# Substitutions in a nanobody against a DUF3908 family protein

A phenylalanine on a helix marks the centre of this site on the target, a DUF3908 family protein from Bacillales. A tyrosine sits next to it, and charged and polar side chains surround the pair.

Target sequence: MEITYSEFLEGMKRLGFYNSDIEDQYYSLNDIVDESKILHFYPKNYLFKDKPFNEAQIFLFEKEKIRIISFLEGGYVSIINRTLNTVLRVELLHKNRGSSSLTLYFDDGDTYFLDSKLDSVSHNFKLQEVILAIYKYL

Starting nanobody (VHH): QLQLVESGGGLVQAGGSMRLSCAASGFISDYVLGWHRQAPGKQRELVAKINGDDPFEDDSVKGRFTISRDNTKNTVYLQMNSLKVEDTAVYYCAARNRERRDYKIYWGQGTQVTVSS

Predicted structure:
Amino acid sequence: MEITYSEFLEGMKRLGFYNSDIEDQYYSLNDIVDESKILHFYPKNYLFKDKPFNEAQIFLFEKEKIRIISFLEGGYVSIINRTLNTVLRVELLHKNRGSSSLTLYFDDGDTYFLDSKLDSVSHNFKLQEVILAIYKYL
Amino acid sequence: QLQLVESGGGLVQAGGSMRLSCAASGFISDYVLGWHRQAPGKQRELVAKINGDDPFEDDSVKGRFTISRDNTKNTVYLQMNSLKVEDTAVYYCAARNRERRDYKIYWGQGTQVTVSS
């Protein structure tokens, strides 16, 4: 299975028939996000069959920024843009044929943690590939 | 309470075409309209939906099926082309009012589509 922004959007369109909040959030992403600028896509709390969609969070890595997107009640999206020059430190933990994690430390004290094993039930190796690509990009 | 009545189903040979219609008992302009199908022993699945003038057709039927609506006739359509045996199912019309947050879905009774080889 491909873990891409395009497949994430297709899932939102399908879910939107059943939930107007998700339908509104789909249109909001189309207003704001230019898919052609996305270099890497990473989902959290999404690759779980028992987690509701409003727990999902996605990371879009673009040329000079990271977009962190959350899906809120009432059909709102929250978008936080982090300029890449505000990343103070990047820490990779990697085990070949195991798992990987990536920690991003920002200049305001915020941190973000991507973990190939903890961020899915069954997509560890695919997420590991994405983590390595993000690390090489940063 | 919105009532939905499908028509246009029946028997068709593979490669053929068929148009399903769904007549609504009231104005549909505030609704997201959809077509679902259920093959024997399978779960009901979304085939197509339309929100305003924004159609969506599932990947399994994209390029072959087209959803459309006529608000003046309170009717939603599914044009089905290049039909395959695996399209055999009961097709259900469905509607959800996009302004209400109770997420209630109104369903039609279904119409049988049978595609013979």
């Amino acid at each position: 299975m491909e873990i891409t922004y395009s497949e994430f959007l297709e899932g939102m369109k399908r879910l939107g028939f059943y939930n107007s909040d998700i339908e509104d959030q789909y249109y909001s992403l189309n207003d704001i996000v230019d898919e052609s600028k996305i270099l890497h896509f990473y989902p959290k709390n999404y690759l779980f069959k028992d987690k509701p969609f409003n727990e999902a969070q996605i990371f879009l890595f673009e040329k000079e920024k990271i977009r962190i997107i959350s899906f809120l009640e009432g059909g709102y999206v929250s978008i936080i843009n982090r300029t890449l020059n505000t990343v103070l430190r990047v820490e990779l933990l990697h085990k070949n044929r195991g798992s990987s994690s990536l920690t991003l430390y920002f200049d305001d004290g915020d941190t973000y943690f991507l973990d190939s094993k903890l961020d899915s039930v069954s997509h560890n190796f695919k997420l590991q590939e994405v983590i390595l690509a993000i690390y090489k990009y940063l | 309470q919105l009532q939905l009545v499908e028509s246009g189903g029946g028997l068709v040979q593979a490669g053929g075409s068929m148009r399903l219609s769904c007549a609504a008992s009231g104005f549909i302009s505030d609704y997201v309209l959809g077509w679902h199908r259920q093959a024997p022993g399978k779960q009901r699945e979304l085939v197509a939906k339309i929100n305003g003038d924004d159609p969506f057709e599932d990947d399994s039927v994209k390029g072959r099926f087209t959803i459309s609506r006529d608000n003046t006739k309170n009717t939603v359509y599914l044009q089905m082309n290049s039909l395959k045996v695996e399209d055999t199912a009961v097709y259900y019309c469905a509607a959800r009012n996009r302004e209400r947050r109770d997420y209630k879905i109104y369903w039609g009774q279904g119409t049988q589509v049978t595609v013979s080889s």

Numbering is sequential along each chain and follows no antibody scheme. Structures were computed rather than measured, as was every gain or loss of binding.

In the starting model, binder residues Val32, His36, Leu46, Lys49, Ala94, Arg96 and Ile105 gathered around that phenylalanine, Phe17. The binder's Lys49, Asp58 and Arg101 formed salt bridges to the target's Glu23, Arg14 and Asp21, respectively.

## L33Y+A94L

L33Y+A94L rendered the nanobody far less potent in predicted binding than the starting design. Ala94 in CDR3 had rested against target Phe17, which Leu33 in CDR1 only grazed. The mutant could not be placed reliably on the target. Larger side chains may have crowded the ring, but neither substitution could be blamed alone.

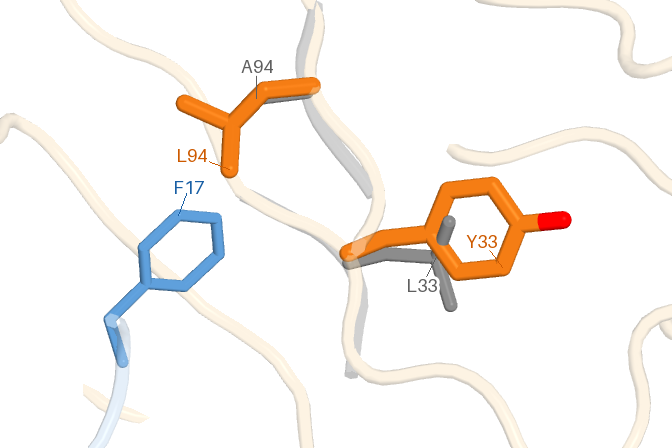
L33Y+A94L laid onto the earlier pose near target Phe17, with old side chains gray, new ones orange and target residues blue. Throughout, dashed lines are the polar contacts of just the one model drawn; some don't hold up in repeat predictions, and the text doesn't count them.

## R98N

Once R98N was introduced in CDR3, the nanobody became a tighter binder in the prediction, and this mutant became the current lead. Arginine and asparagine both merely brushed target Ser20, and binder Asn51 lost its hydrogen bond to target Tyr27. The contacts did not explain the gain.

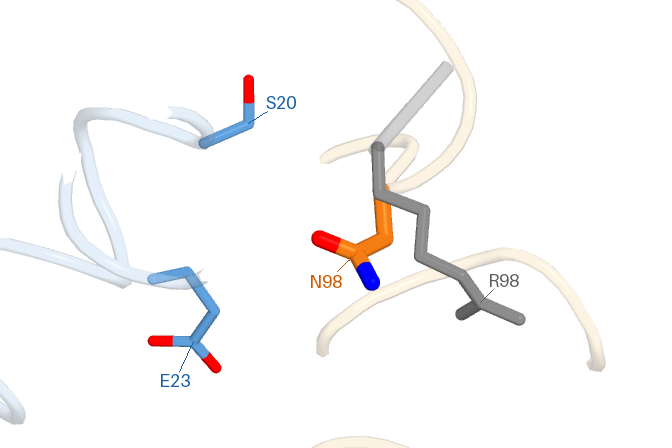
R98N with target Ser20 and Glu23.

## R101L

The modelled interaction of the R101L mutant lost much of its strength against the current lead. In the lead, this CDR3 arginine only skimmed target Ser20 and Gly74, yet leucine left no dependable pose. Such light contacts hardly accounted for the loss, although a hydrophobic residue may suit this polar, acidic edge poorly.

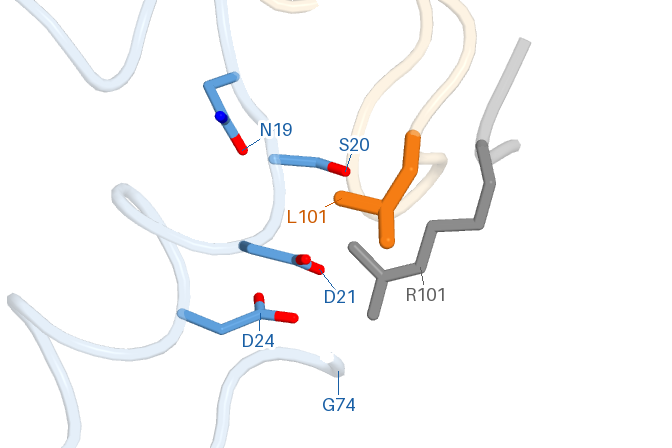
R101L overlaid on the earlier pose, with target Asn19, Ser20, Asp21, Asp24 and Gly74.

## G34P

G34P was predicted to make the nanobody much less potent at binding than the current lead. Gly34 in CDR1 had lain just within reach of target Phe17, and with proline no convincing complex emerged. Proline restricts the backbone and removes an amide hydrogen, so it may have distorted the surface facing the ring.

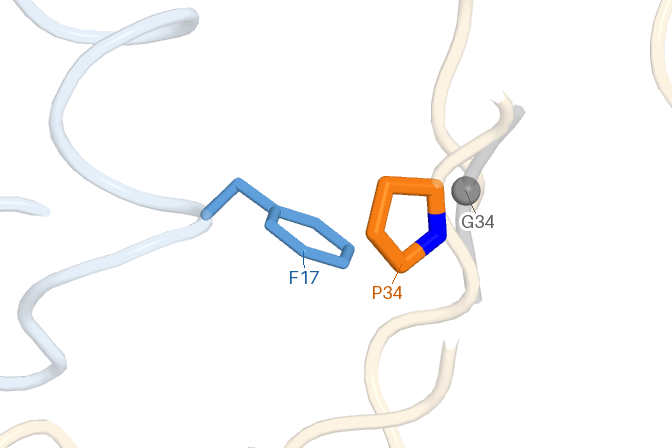
G34P superposed on the earlier pose beside target Phe17.

## N98Y+I105T

With N98Y+I105T in CDR3, the nanobody became a far weaker predicted binder than the current lead. Asn98 had scarcely met target Ser20, whereas Ile105 had packed against target Phe17 and Tyr18. The mutant's placement was uncertain. Threonine would offer those rings less hydrophobic surface, but the new tyrosine could also have been responsible.

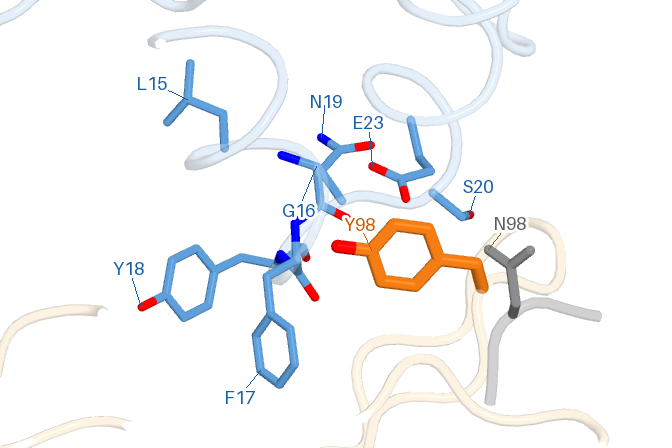
N98Y laid onto the earlier pose, with target residues Leu15 through Ser20 and Glu23.

## K49Y

The computed interaction of the K49Y mutant lost strength against the current lead. Like Lys49, the tyrosine in CDR2 lay against target Lys13 and Phe17 and hydrogen-bonded to the Lys13 backbone. It could not keep the salt bridge to target Glu23. Binder Arg96 picked up a bridge to that glutamate, apparently without making up for the missing charge.

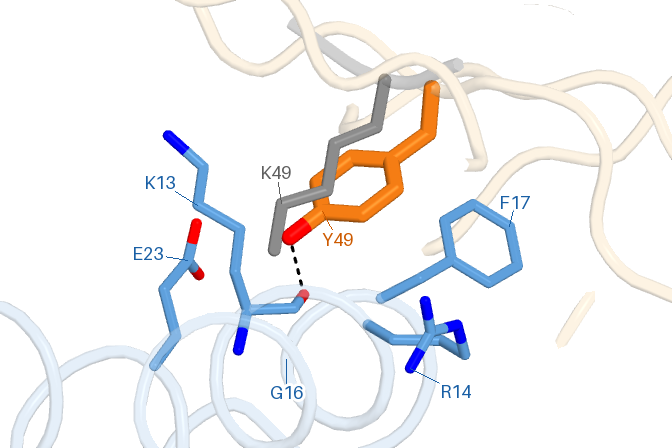
K49Y among target Lys13, Arg14, Gly16, Phe17 and Glu23.

## Y103N

Y103N made the nanobody more potent in predicted binding, and it joined R98N in the current lead. Tyr103 in CDR3 had made only glancing contact with target Tyr18. Asparagine settled against target Tyr18 and Asn19 and hydrogen-bonded to both the backbone and side chain of Ser20, suggesting that a short amide fitted this polar stretch better.

Elsewhere, binder Arg101 gained packing against target Ser20, while binder Arg96 lost its packing against Tyr18. A like-charge approach between binder Asp59 and target Glu7 also disappeared.

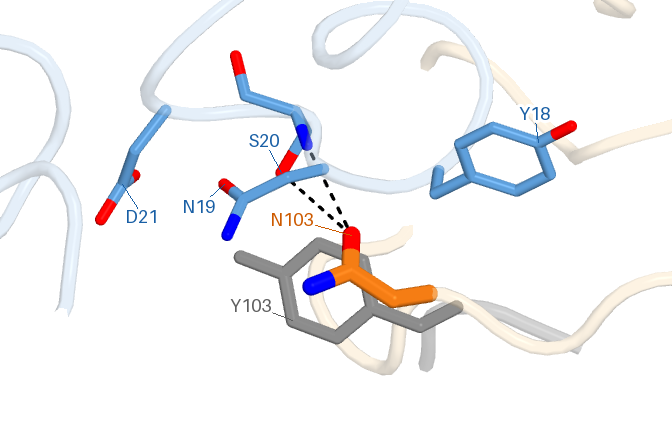
Y103N with target Tyr18, Asn19, Ser20 and Asp21.

## E99Y

Once E99Y was introduced, the nanobody was expected to bind far more weakly than the current lead. Glu99 in CDR3 had no consistent partner on the target. The mutant adopted a shifted pose, with the tyrosine just reaching target Phe113. No lost contact at this position explained the result, though the loop's conformation may have changed.

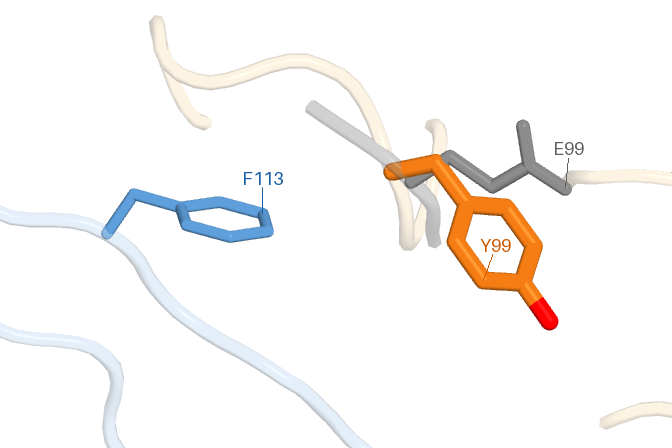
E99Y near target Phe113, with the old binder laid onto the new pose.

## N51S+E57Y

The predicted interaction of the N51S+E57Y mutant gained strength over the current lead, and both CDR2 substitutions were carried forward. Ser51 preserved the asparagine's hydrogen bond to target Glu23 and added packing against Tyr27. Position 57 made no lasting target contact with either side chain.

Binder Val32 and Asn98 now also leaned on target Glu23, binder Arg96 regained target Tyr18, and binder Asp59 no longer sat near the like charge of target Glu10. This looked like a closer overall fit, but neither substitution could be credited separately.

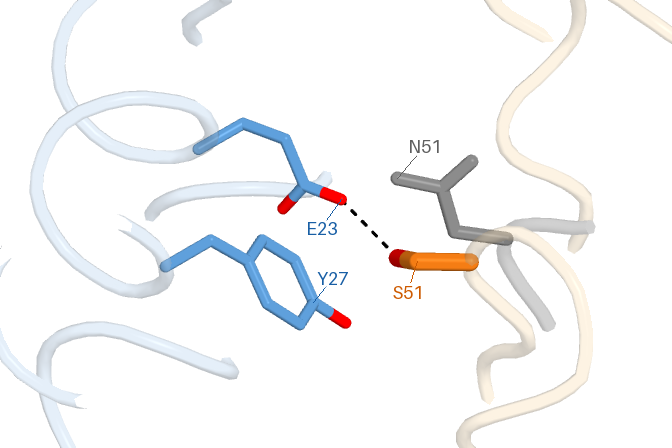
N51S with target Glu23 and Tyr27.

## A94W

A94W left the nanobody far less potent in computed binding than the current lead. The alanine's methyl group in CDR3 had sat against target Phe17, and tryptophan gave no trustworthy pose. Together with the earlier mutant containing A94L, this suggested that there was little room beside the ring.

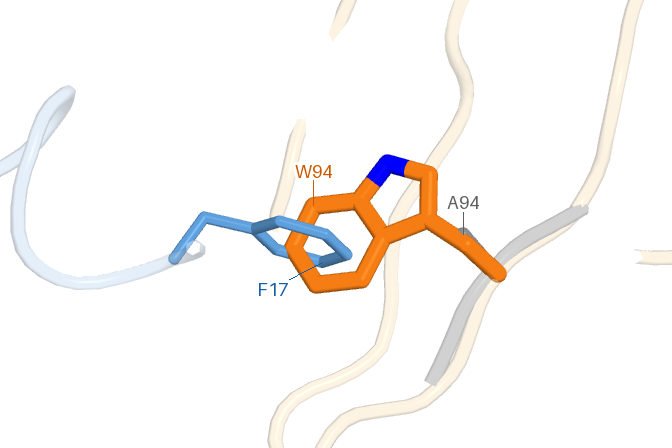
A94W overlaid on the earlier pose next to target Phe17.

## S51V

With S51V in CDR2, the nanobody became a much weaker modelled binder than the current lead. Ser51 had hydrogen-bonded to target Glu23 and touched Tyr27, and the valine mutant found no well-defined position on the target. Valine cannot form that bond, and its branched side chain may also have fitted poorly.

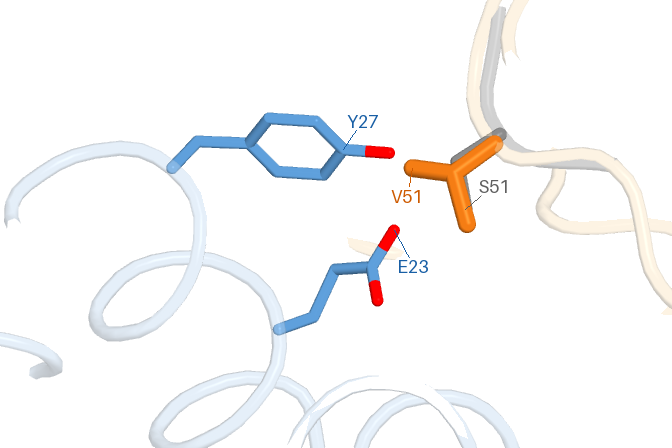
S51V superposed on the earlier pose, with target Glu23 and Tyr27.

## V32H

The predicted interaction of the V32H mutant fell far below that of the current lead. In CDR1, histidine retained the valine's packing against target Phe17 and Glu23 and added a hydrogen bond to Glu23, which also gained a salt bridge from binder Arg96. However, binder Lys49 and Ser51 lost their bonds to that glutamate, and binder Leu46 came away from Phe17. The new bonds seemed to be worth less than the arrangement they displaced.

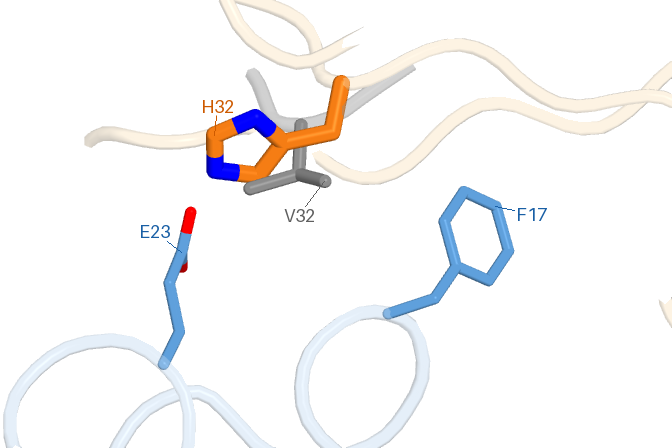
V32H with target Phe17 and Glu23.

## S51D

S51D rendered the nanobody much less potent in predicted binding than the current lead. Serine at this CDR2 position had engaged target Glu23 and Tyr27, but aspartate yielded no reliable complex. Replacing a hydrogen-bond donor with a negative charge probably repelled the glutamate.

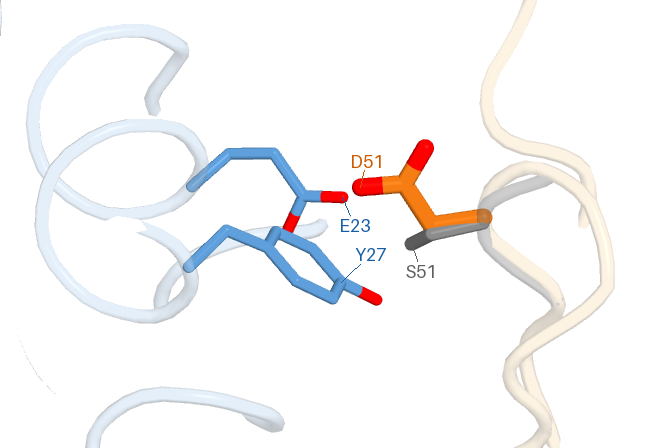
S51D laid onto the earlier pose beside target Glu23 and Tyr27.

## L33D

Once L33D was introduced in CDR1, computed binding became far weaker than for the current lead. Leu33 had only a marginal contact with target Phe17, too little to explain why the mutant's pose was unresolved. The leucine may instead support the nanobody's own fold, a role a carboxylate would fill badly.

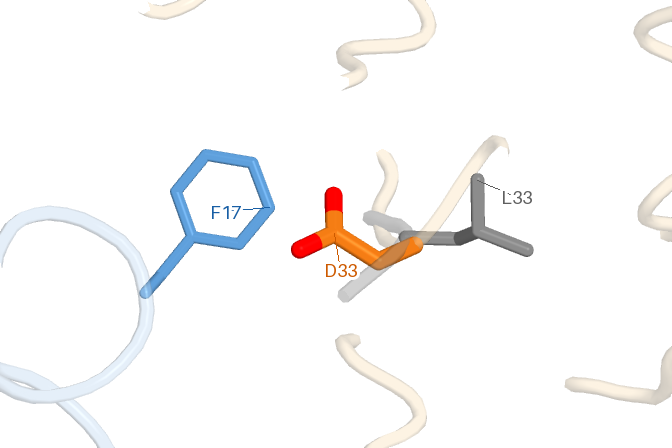
L33D overlaid on the earlier pose near target Phe17.

## V32N

The modelled interaction of the V32N mutant lost a great deal of strength against the current lead. Asparagine in CDR1 still met target Phe17, but exchanged the valine's packing against Glu23 for a hydrogen bond. Binder Leu46 lost Phe17, and binder Asn98 lost both its packing against target Glu23 and its hydrogen bond to Asp24. As with histidine, a polar group here appeared to unsettle other contacts.

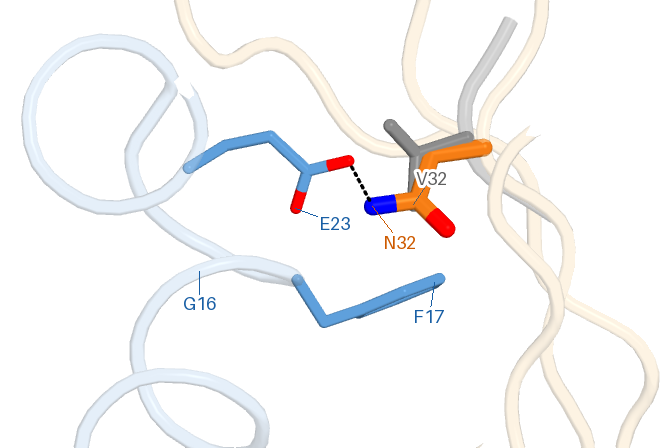
V32N with target Gly16, Phe17 and Glu23.

## R98N+Y103N+N51S+E57Y

The best design of the series carried these four substitutions and was predicted to bind far better than the start, with a confidently modelled interface.

Final sequence: QLQLVESGGGLVQAGGSMRLSCAASGFISDYVLGWHRQAPGKQRELVAKISGDDPFYDDSVKGRFTISRDNTKNTVYLQMNSLKVEDTAVYYCAARNNERRDNKIYWGQGTQVTVSS

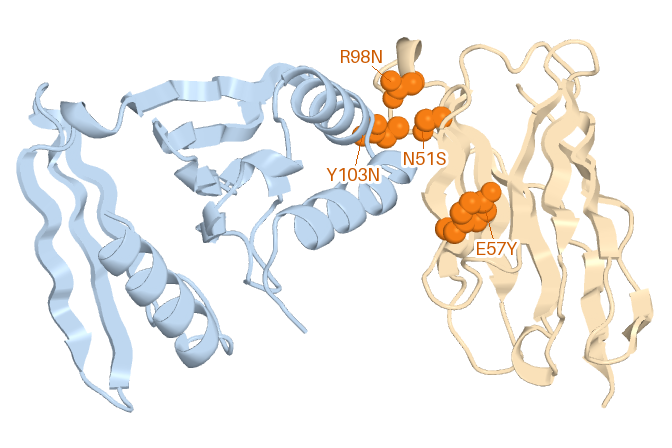
The whole final complex, with the target pale blue, the binder pale orange and the side chains that differ from the start as orange spheres.

## What this target wants from a binder

The predictions favored a close, largely hydrophobic enclosure for target Phe17 and Tyr18. The binder supplied aliphatic Val32, Leu46 and Ile105 and a small Ala94, while His36 and Arg96 added both packing and hydrogen bonds.

Around that centre, they favored complementary charges and short, neutral hydrogen-bonding side chains. Target Glu23 was best served by a positive residue at binder position 49 and a small donor such as serine at 51. Binder Asn98, Arg101 and Asn103 suited the target's polar stretch from Asn19 to Asp24. In the final model, binder Asp54, Asp58 and Lys62 also paired with target Lys13, Arg14 and Glu10, with binder Phe56 packed alongside, though these positions were never varied.

The predictions argued against bulk at binder position 94, polar replacements at 32, aspartate at 33, proline at 34, valine or aspartate at 51, tyrosine at 99, and giving up the positive residues at 49 and 101. An added hydrogen bond was not favored when it came with a loosened enclosure around target Phe17.